# Recognizing a Rhodobacterales acyl dehydratase with a minibinder

A methionine, flexible and hydrophobic, projects from a helix of this Rhodobacterales acyl dehydratase. Beside it runs a strand with exposed backbone groups, and acidic residues flank the site. A 93-residue minibinder lays its β-sheet across this surface. All structures and binding outcomes here come from computation, not from measurement.

Target sequence: MQARIPLADLRAMAGQELGVSDWQLLDQARVTAFAEATGDHADIHTRPDSAAAQALGGTIAHGFLTLSLLSSMLQQFLPGVEGYNGLNSGFDRVRFTAPVPVGSRVRGRFALDRLEDAPSGGLALRWSAKVEIDGQDRPALVAIWLNRFIPITGS

Starting binder: MEIVELKVDENTTLKIKPGEIVVVFQVRYKHEGEERQFNLAFRKKGERYVVTFVGTPEDRKVAKKLAKELKRALKKSPNFGEALERLKELFSN

At the outset, binder Val24, Asn39 and Val54 surround that methionine, target Met13. Binder Arg43 and Arg36 form salt bridges with target Asp9 and Asp22, respectively. Each mutant is built on and compared with the current lead, initially the starting binder.

## 1. K17R+P57K

For binding to the target, K17R+P57K is predicted to be beneficial. Binder Lys17, on the second strand, hydrogen-bonds to the backbone of target Ala12 and Ala14. Arginine instead reaches the backbone of target Ala14 and Gly15, and both bonds to and packs against Gln16. Its broad guanidinium group plausibly suits this cluster of acceptors. Binder position 57, in the first helix, stays peripheral, grazing target Asp22 rather than Gln76. Both edits are carried forward, their shares of the gain unresolved.

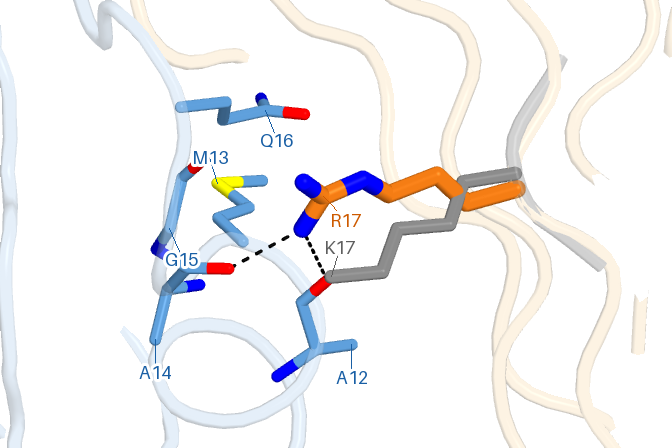
K17R near target Ala14, Gly15 and Gln16, with the old side chain gray, the new one orange and target residues blue. These views use one predicted model apiece and draw its polar contacts as dashes; the text counts only contacts that most of the models share.

## 2. N39Y+V54Y

Swapped into the current lead, N39Y+V54Y is predicted to impair binding severely. On the binder's fourth strand, Tyr39 bonds to the target's Glu17 backbone but gives up the asparagine's bonds to Gln16 and the Leu18 backbone. On the fifth, Tyr54 leaves target Leu18 and Phe77 for Ile5 and Asp9. Binder Val22 also loses target Ala8 and Ala12, suggesting that two large rings around target Met13 displace the sheet.

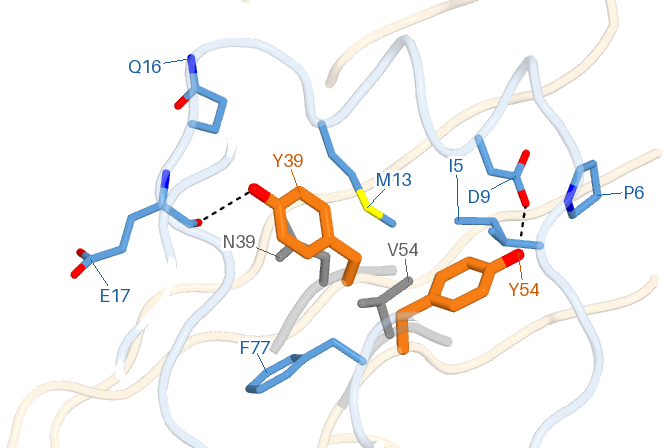
N39Y+V54Y with target Ile5, Asp9, Met13, Gln16, Glu17 and Phe77.

## 3. R17S+T52R

Mutant R17S+T52R behaves in the model as a badly compromised binder. No reliable bound arrangement emerges. Serine is probably too short to reproduce binder Arg17's hydrogen bonds. Binder Thr52, on the fifth strand, packs against target Ile5 and bonds to Asp9; arginine complements that aspartate in charge but may be too long for the space.

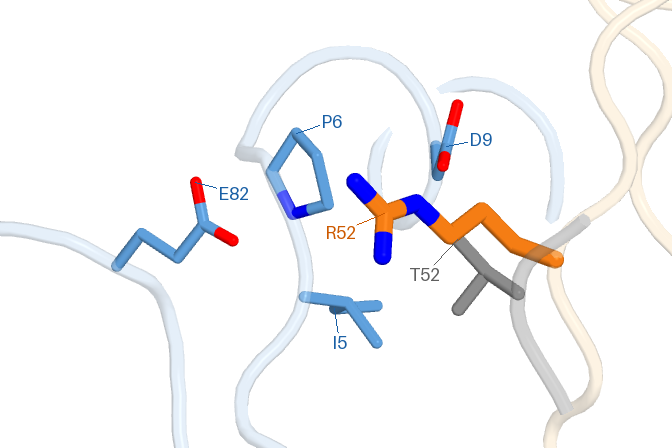
T52R beside target Ile5, Pro6 and Asp9.

## 4. N39Q+V54I

Our model suggests that N39Q+V54I hinders recognition of the target. Binder Gln39 keeps the asparagine's hydrogen bonds and adds one to the target's Glu17 backbone. Binder Ile54 retains target Met13 and Phe77 while trading Leu18 for Ile5. These contacts do not explain the decline, and neither edit can be singled out.

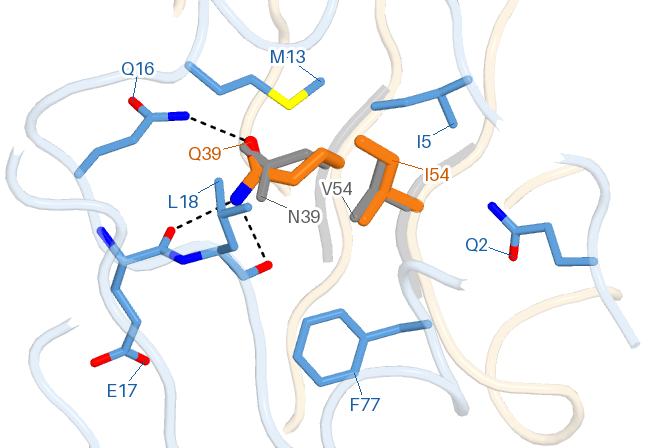
N39Q+V54I among target Ile5, Met13, Gln16, Glu17, Leu18 and Phe77.

## 5. G55I+F91Y

Taken as a pair, G55I+F91Y appears to favor binding in the model. Binder loop residue 55 only brushes target Gln2, Gln76 and Phe77, before and after, and position 91 in the second helix makes no lasting contact. Elsewhere, binder Arg36 gains packing on target Val20 and hydrogen bonds to the Val20 and Ser21 backbone. Replacing glycine may stiffen the loop, though such an indirect effect is conjecture. Both edits join the current lead.

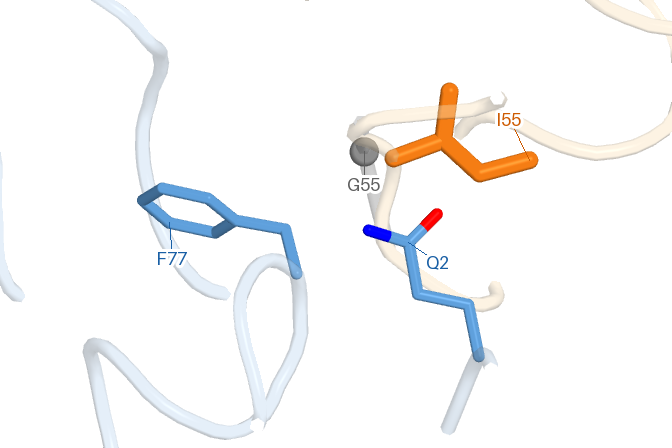
G55I near target Gln2 and Phe77.

## 6. N39F+T56S

For binding to the target, N39F+T56S is predicted to be strongly detrimental. The model cannot place this binder with confidence. Phenylalanine lacks the amide with which binder Asn39 now engages target Gln16 and the Glu17 and Leu18 backbone. Binder loop residue Thr56 bonds to target Asp22 and packs against Ser21, Gln76 and Phe77; serine keeps the hydroxyl but lacks the methyl group. Either loss could matter.

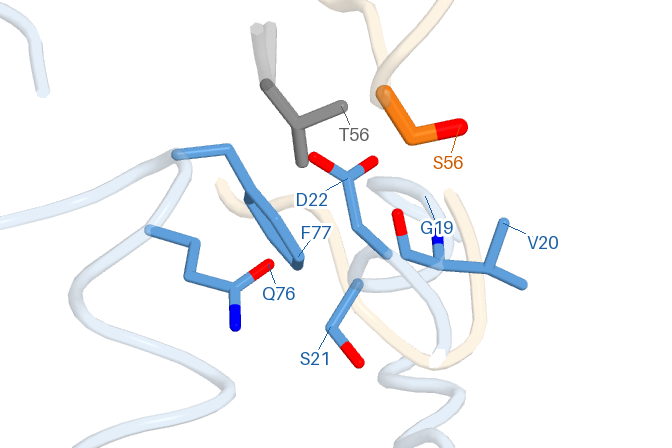
T56S, overlaid on the lead's pose, with target Ser21, Asp22, Gln76 and Phe77.

## 7. E35L+F38M

Introduced into the current lead, E35L+F38M is expected to impair binding. Binder positions 35 and 38, on the fourth strand, merely skim target Arg107 and Leu18, respectively, with either side chain. Between them, binder Arg36 loses its packing on target Val20 and its bond to the Ser21 backbone, although binder Glu34 gains packing on target Trp23. The edits may unsettle the strand that presents these residues.

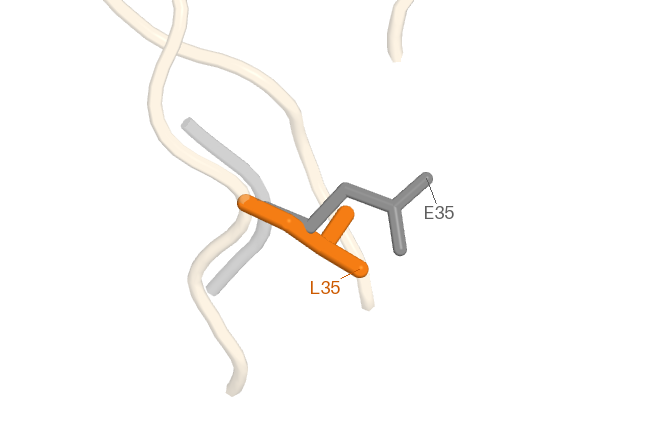
E35L, with no target residue close enough to be drawn.

## 8. R17W+F38I

Mutant R17W+F38I is modelled as a severely compromised binder. It finds no dependable docking position. In the current lead, binder Arg17 bonds to the backbone of target Ala12 and Ala14, which a rigid indole with a single donor is unlikely to match. Binder Phe38 hardly meets target Leu18, so any harm from isoleucine may arise within the binder.

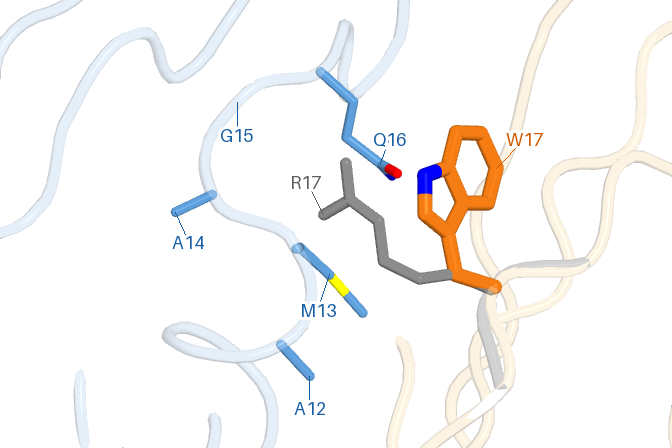
R17W, overlaid on the lead's pose, near target Ala12, Ala14 and Gln16.

## 9. E34D+T52E

Our model suggests that E34D+T52E greatly hinders recognition of the target. No trustworthy complex results. Binder Glu34, on the fourth strand, bonds to target Trp23 and forms a salt bridge with Arg107, partners that the shorter aspartate may struggle to reach. Glutamate at binder position 52 replaces a hydrogen-bond donor to target Asp9 with a like charge, probably inviting repulsion.

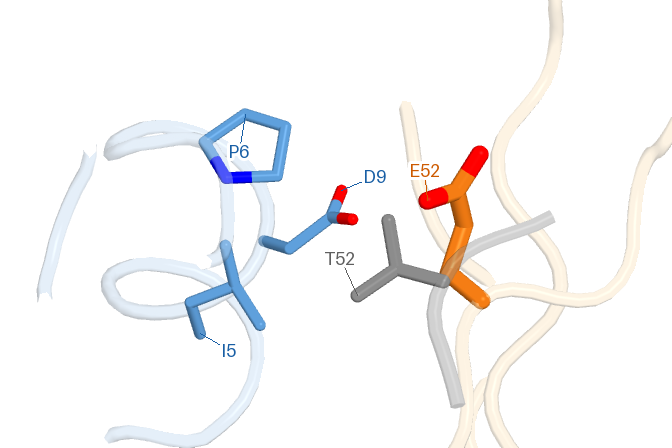
T52E next to target Ile5, Pro6 and Asp9.

## 10. V22L+R43K

Taken together, V22L+R43K appears to disfavor binding strongly in the model. The binder's placement becomes uncertain. Binder Val22, on the third strand, rests on target Ala8 and Ala12, a shallow surface where leucine may stand too tall. Binder Arg43 packs on target Pro6 while pairing with Asp9; lysine preserves the charge but not the flat guanidinium that may serve both roles.

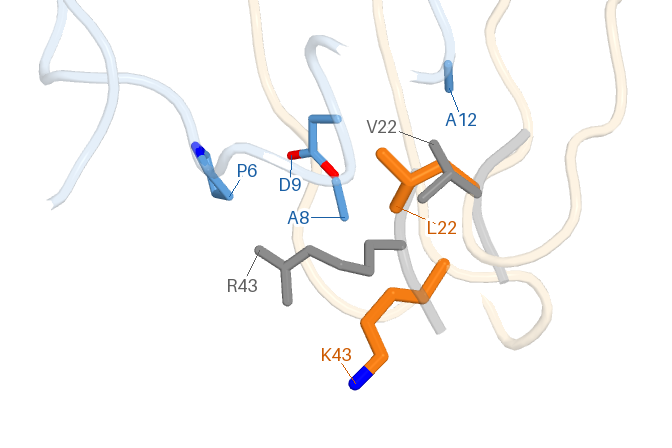
V22L+R43K, overlaid on the lead's pose, with target Pro6, Ala8, Asp9 and Ala12.

## 11. V54E+R60E

For binding to the target, V54E+R60E is computed to be highly detrimental. A well-defined complex is not obtained. Binder Val54 lies against target Met13 and Phe77, where burying a carboxylate should be costly. Binder Arg60 scarcely reaches target Met1, but reversing its charge could also disturb the binder's first helix.

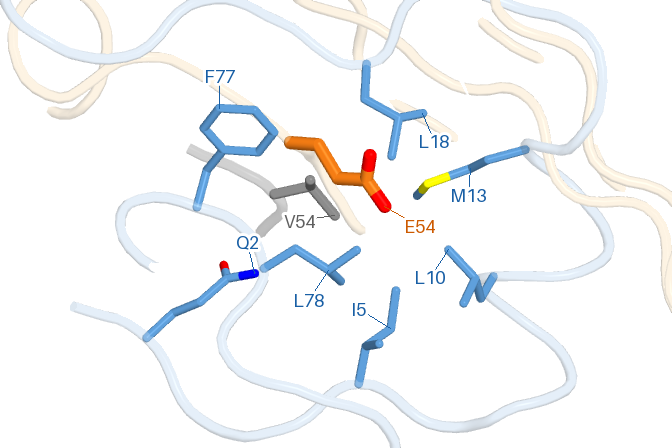
V54E, overlaid on the lead's pose, among target Ile5, Met13, Leu18 and Phe77.

## 12. A41I+E58D

Swapped into the current lead, A41I+E58D is predicted to weaken binding sharply. Binder Ala41, on the fourth strand, packs on target Asp9, and isoleucine extends to Met13 as well. Binder Asp58 gains packing and a backbone hydrogen bond with target Asp22, still facing a like charge. However, binder Arg17, Val22 and Val24 lose contacts with target Ala14, Ala8 and Met13, respectively. The added bulk may wedge the sheet away from the helix.

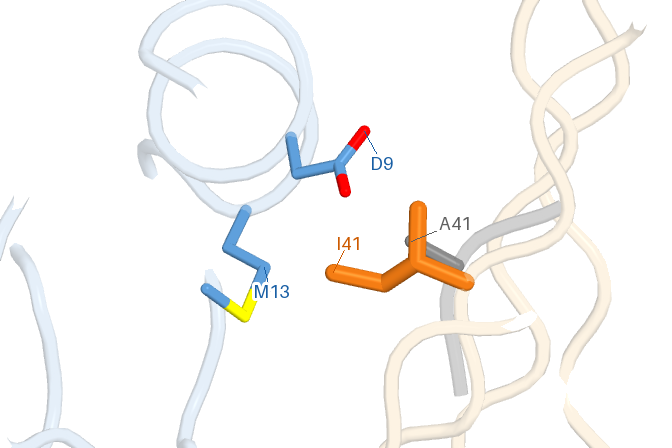
A41I against target Asp9 and Met13.

## 13. F53L+V54L

Mutant F53L+V54L behaves in the model as an improved binder. Binder Leu54 packs on target Ile5 and Met13, whereas valine met Met13 and Phe77. Binder position 53 remains marginal, with leucine just grazing target Phe77. Leucine at 54 may fit this hydrophobic patch better, but isoleucine also reached target Ile5 in mutant 4, which fared worse, so that contact alone guarantees nothing. Both edits are carried forward.

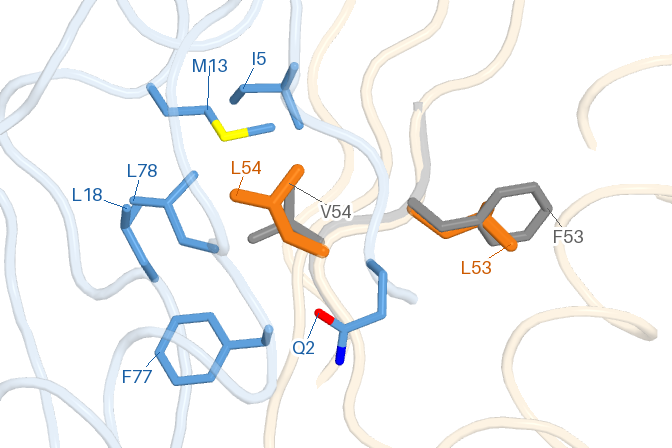
F53L+V54L with target Gln2, Ile5, Met13 and Phe77.

## 14. I16V+E34G

Our model suggests that I16V+E34G hinders recognition of the target. Binder position 16 stays clear of the interface with either residue. Glycine at 34 forfeits the binder's salt bridge to target Arg107 and the glutamate's bond and packing with Trp23. A new backbone hydrogen bond from binder Gly33 to target Trp23 apparently does not compensate.

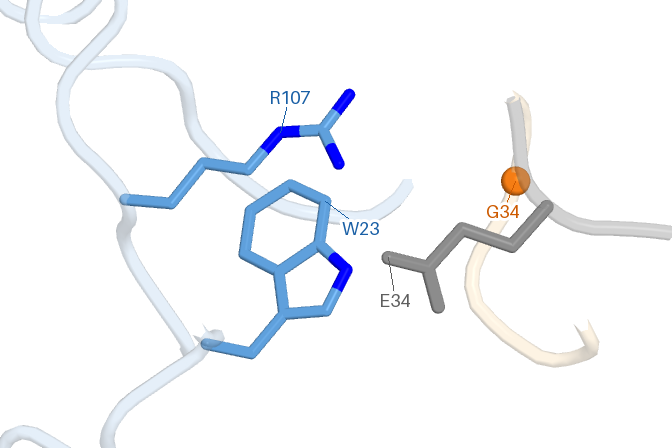
E34G beside target Trp23 and Arg107.

## 15. E58Q+L90V

Taken as a pair, E58Q+L90V appears to disfavor binding heavily in the model. Glutamine removes the like-charge pairing of binder Glu58 with target Asp22, but also most of their contact. Binder position 90, in the second helix, has no lasting target contact, though valine could destabilize that helix. Binder Asn39 also loses its bond to target Gln16. The contacts leave so large a decline unexplained.

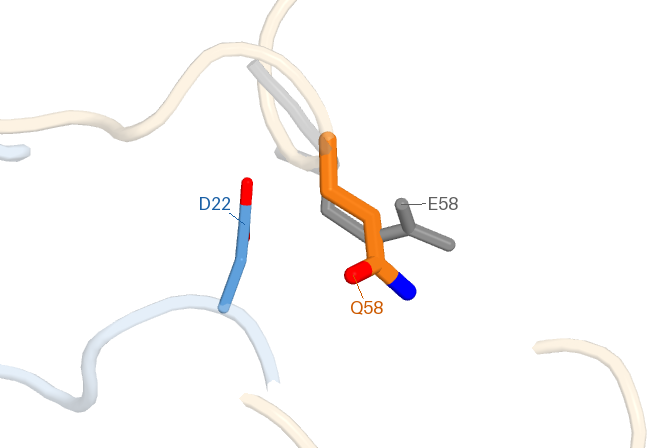
E58Q near target Asp22.

## 16. Q26L+L54A

For binding to the target, Q26L+L54A is predicted to be very detrimental. The model yields no convincing binding mode. Leucine cannot make the hydrogen bond from binder Gln26, on the third strand, to the target's Glu17 backbone. Alanine at binder position 54 probably leaves a gap against target Ile5 and Met13.

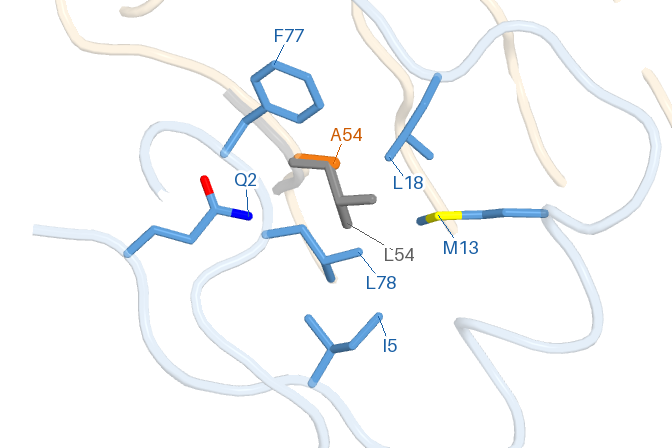
L54A with target Ile5, Met13, Leu18 and Phe77.

## What the target wants from a binder

The best design is mutant 13, which carries K17R+F53L+V54L+G55I+P57K+F91Y. It is predicted to bind far better than the starting binder, through a confidently modelled interface.

Final binder: MEIVELKVDENTTLKIRPGEIVVVFQVRYKHEGEERQFNLAFRKKGERYVVTLLITKEDRKVAKKLAKELKRALKKSPNFGEALERLKELYSN

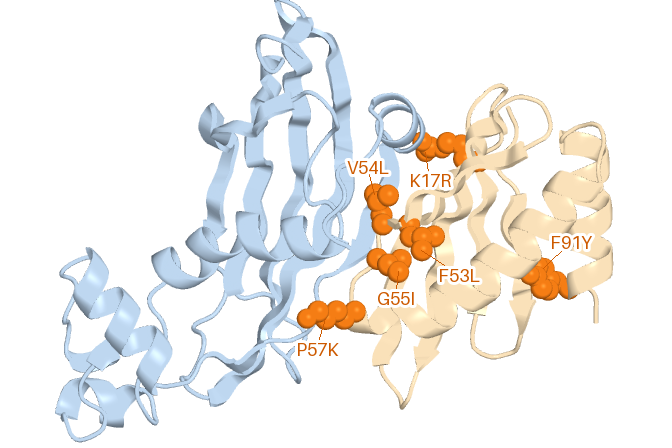
The final complex, with the target pale blue, the binder pale orange and side chains that differ from the start as orange spheres.

Because every mutant pairs two edits, preferences at single positions remain inferences. Over the target's helix and neighboring Ile5, the predictions favor closely fitted nonpolar side chains: binder Val22, Val24, a small Ala41 and a medium-sized Leu54. Along the target's Ala14 to Leu18 stretch, they favor hydrogen bonding from binder Arg17, Gln26, Gln37 and Asn39.

Around this center, the favored design answers target Asp9 with binder Arg43 and Thr52, target Glu17 with binder Arg28, and target Asp22 with binder Arg36 and Thr56. Binder Glu34 spans target Trp23 and Arg107.

The predictions argue against aromatic rings at binder positions 17, 39 and 54, added bulk at 22 and 41, charge at 52 or 54, and shortening at 17, 34, 54 or 56. Binder Glu58 is best retained despite its acidic neighbor on the target, since neither replacement was part of an improvement. Above all, they favor preserving the fit of the whole sheet, as a new local contact can come with losses elsewhere.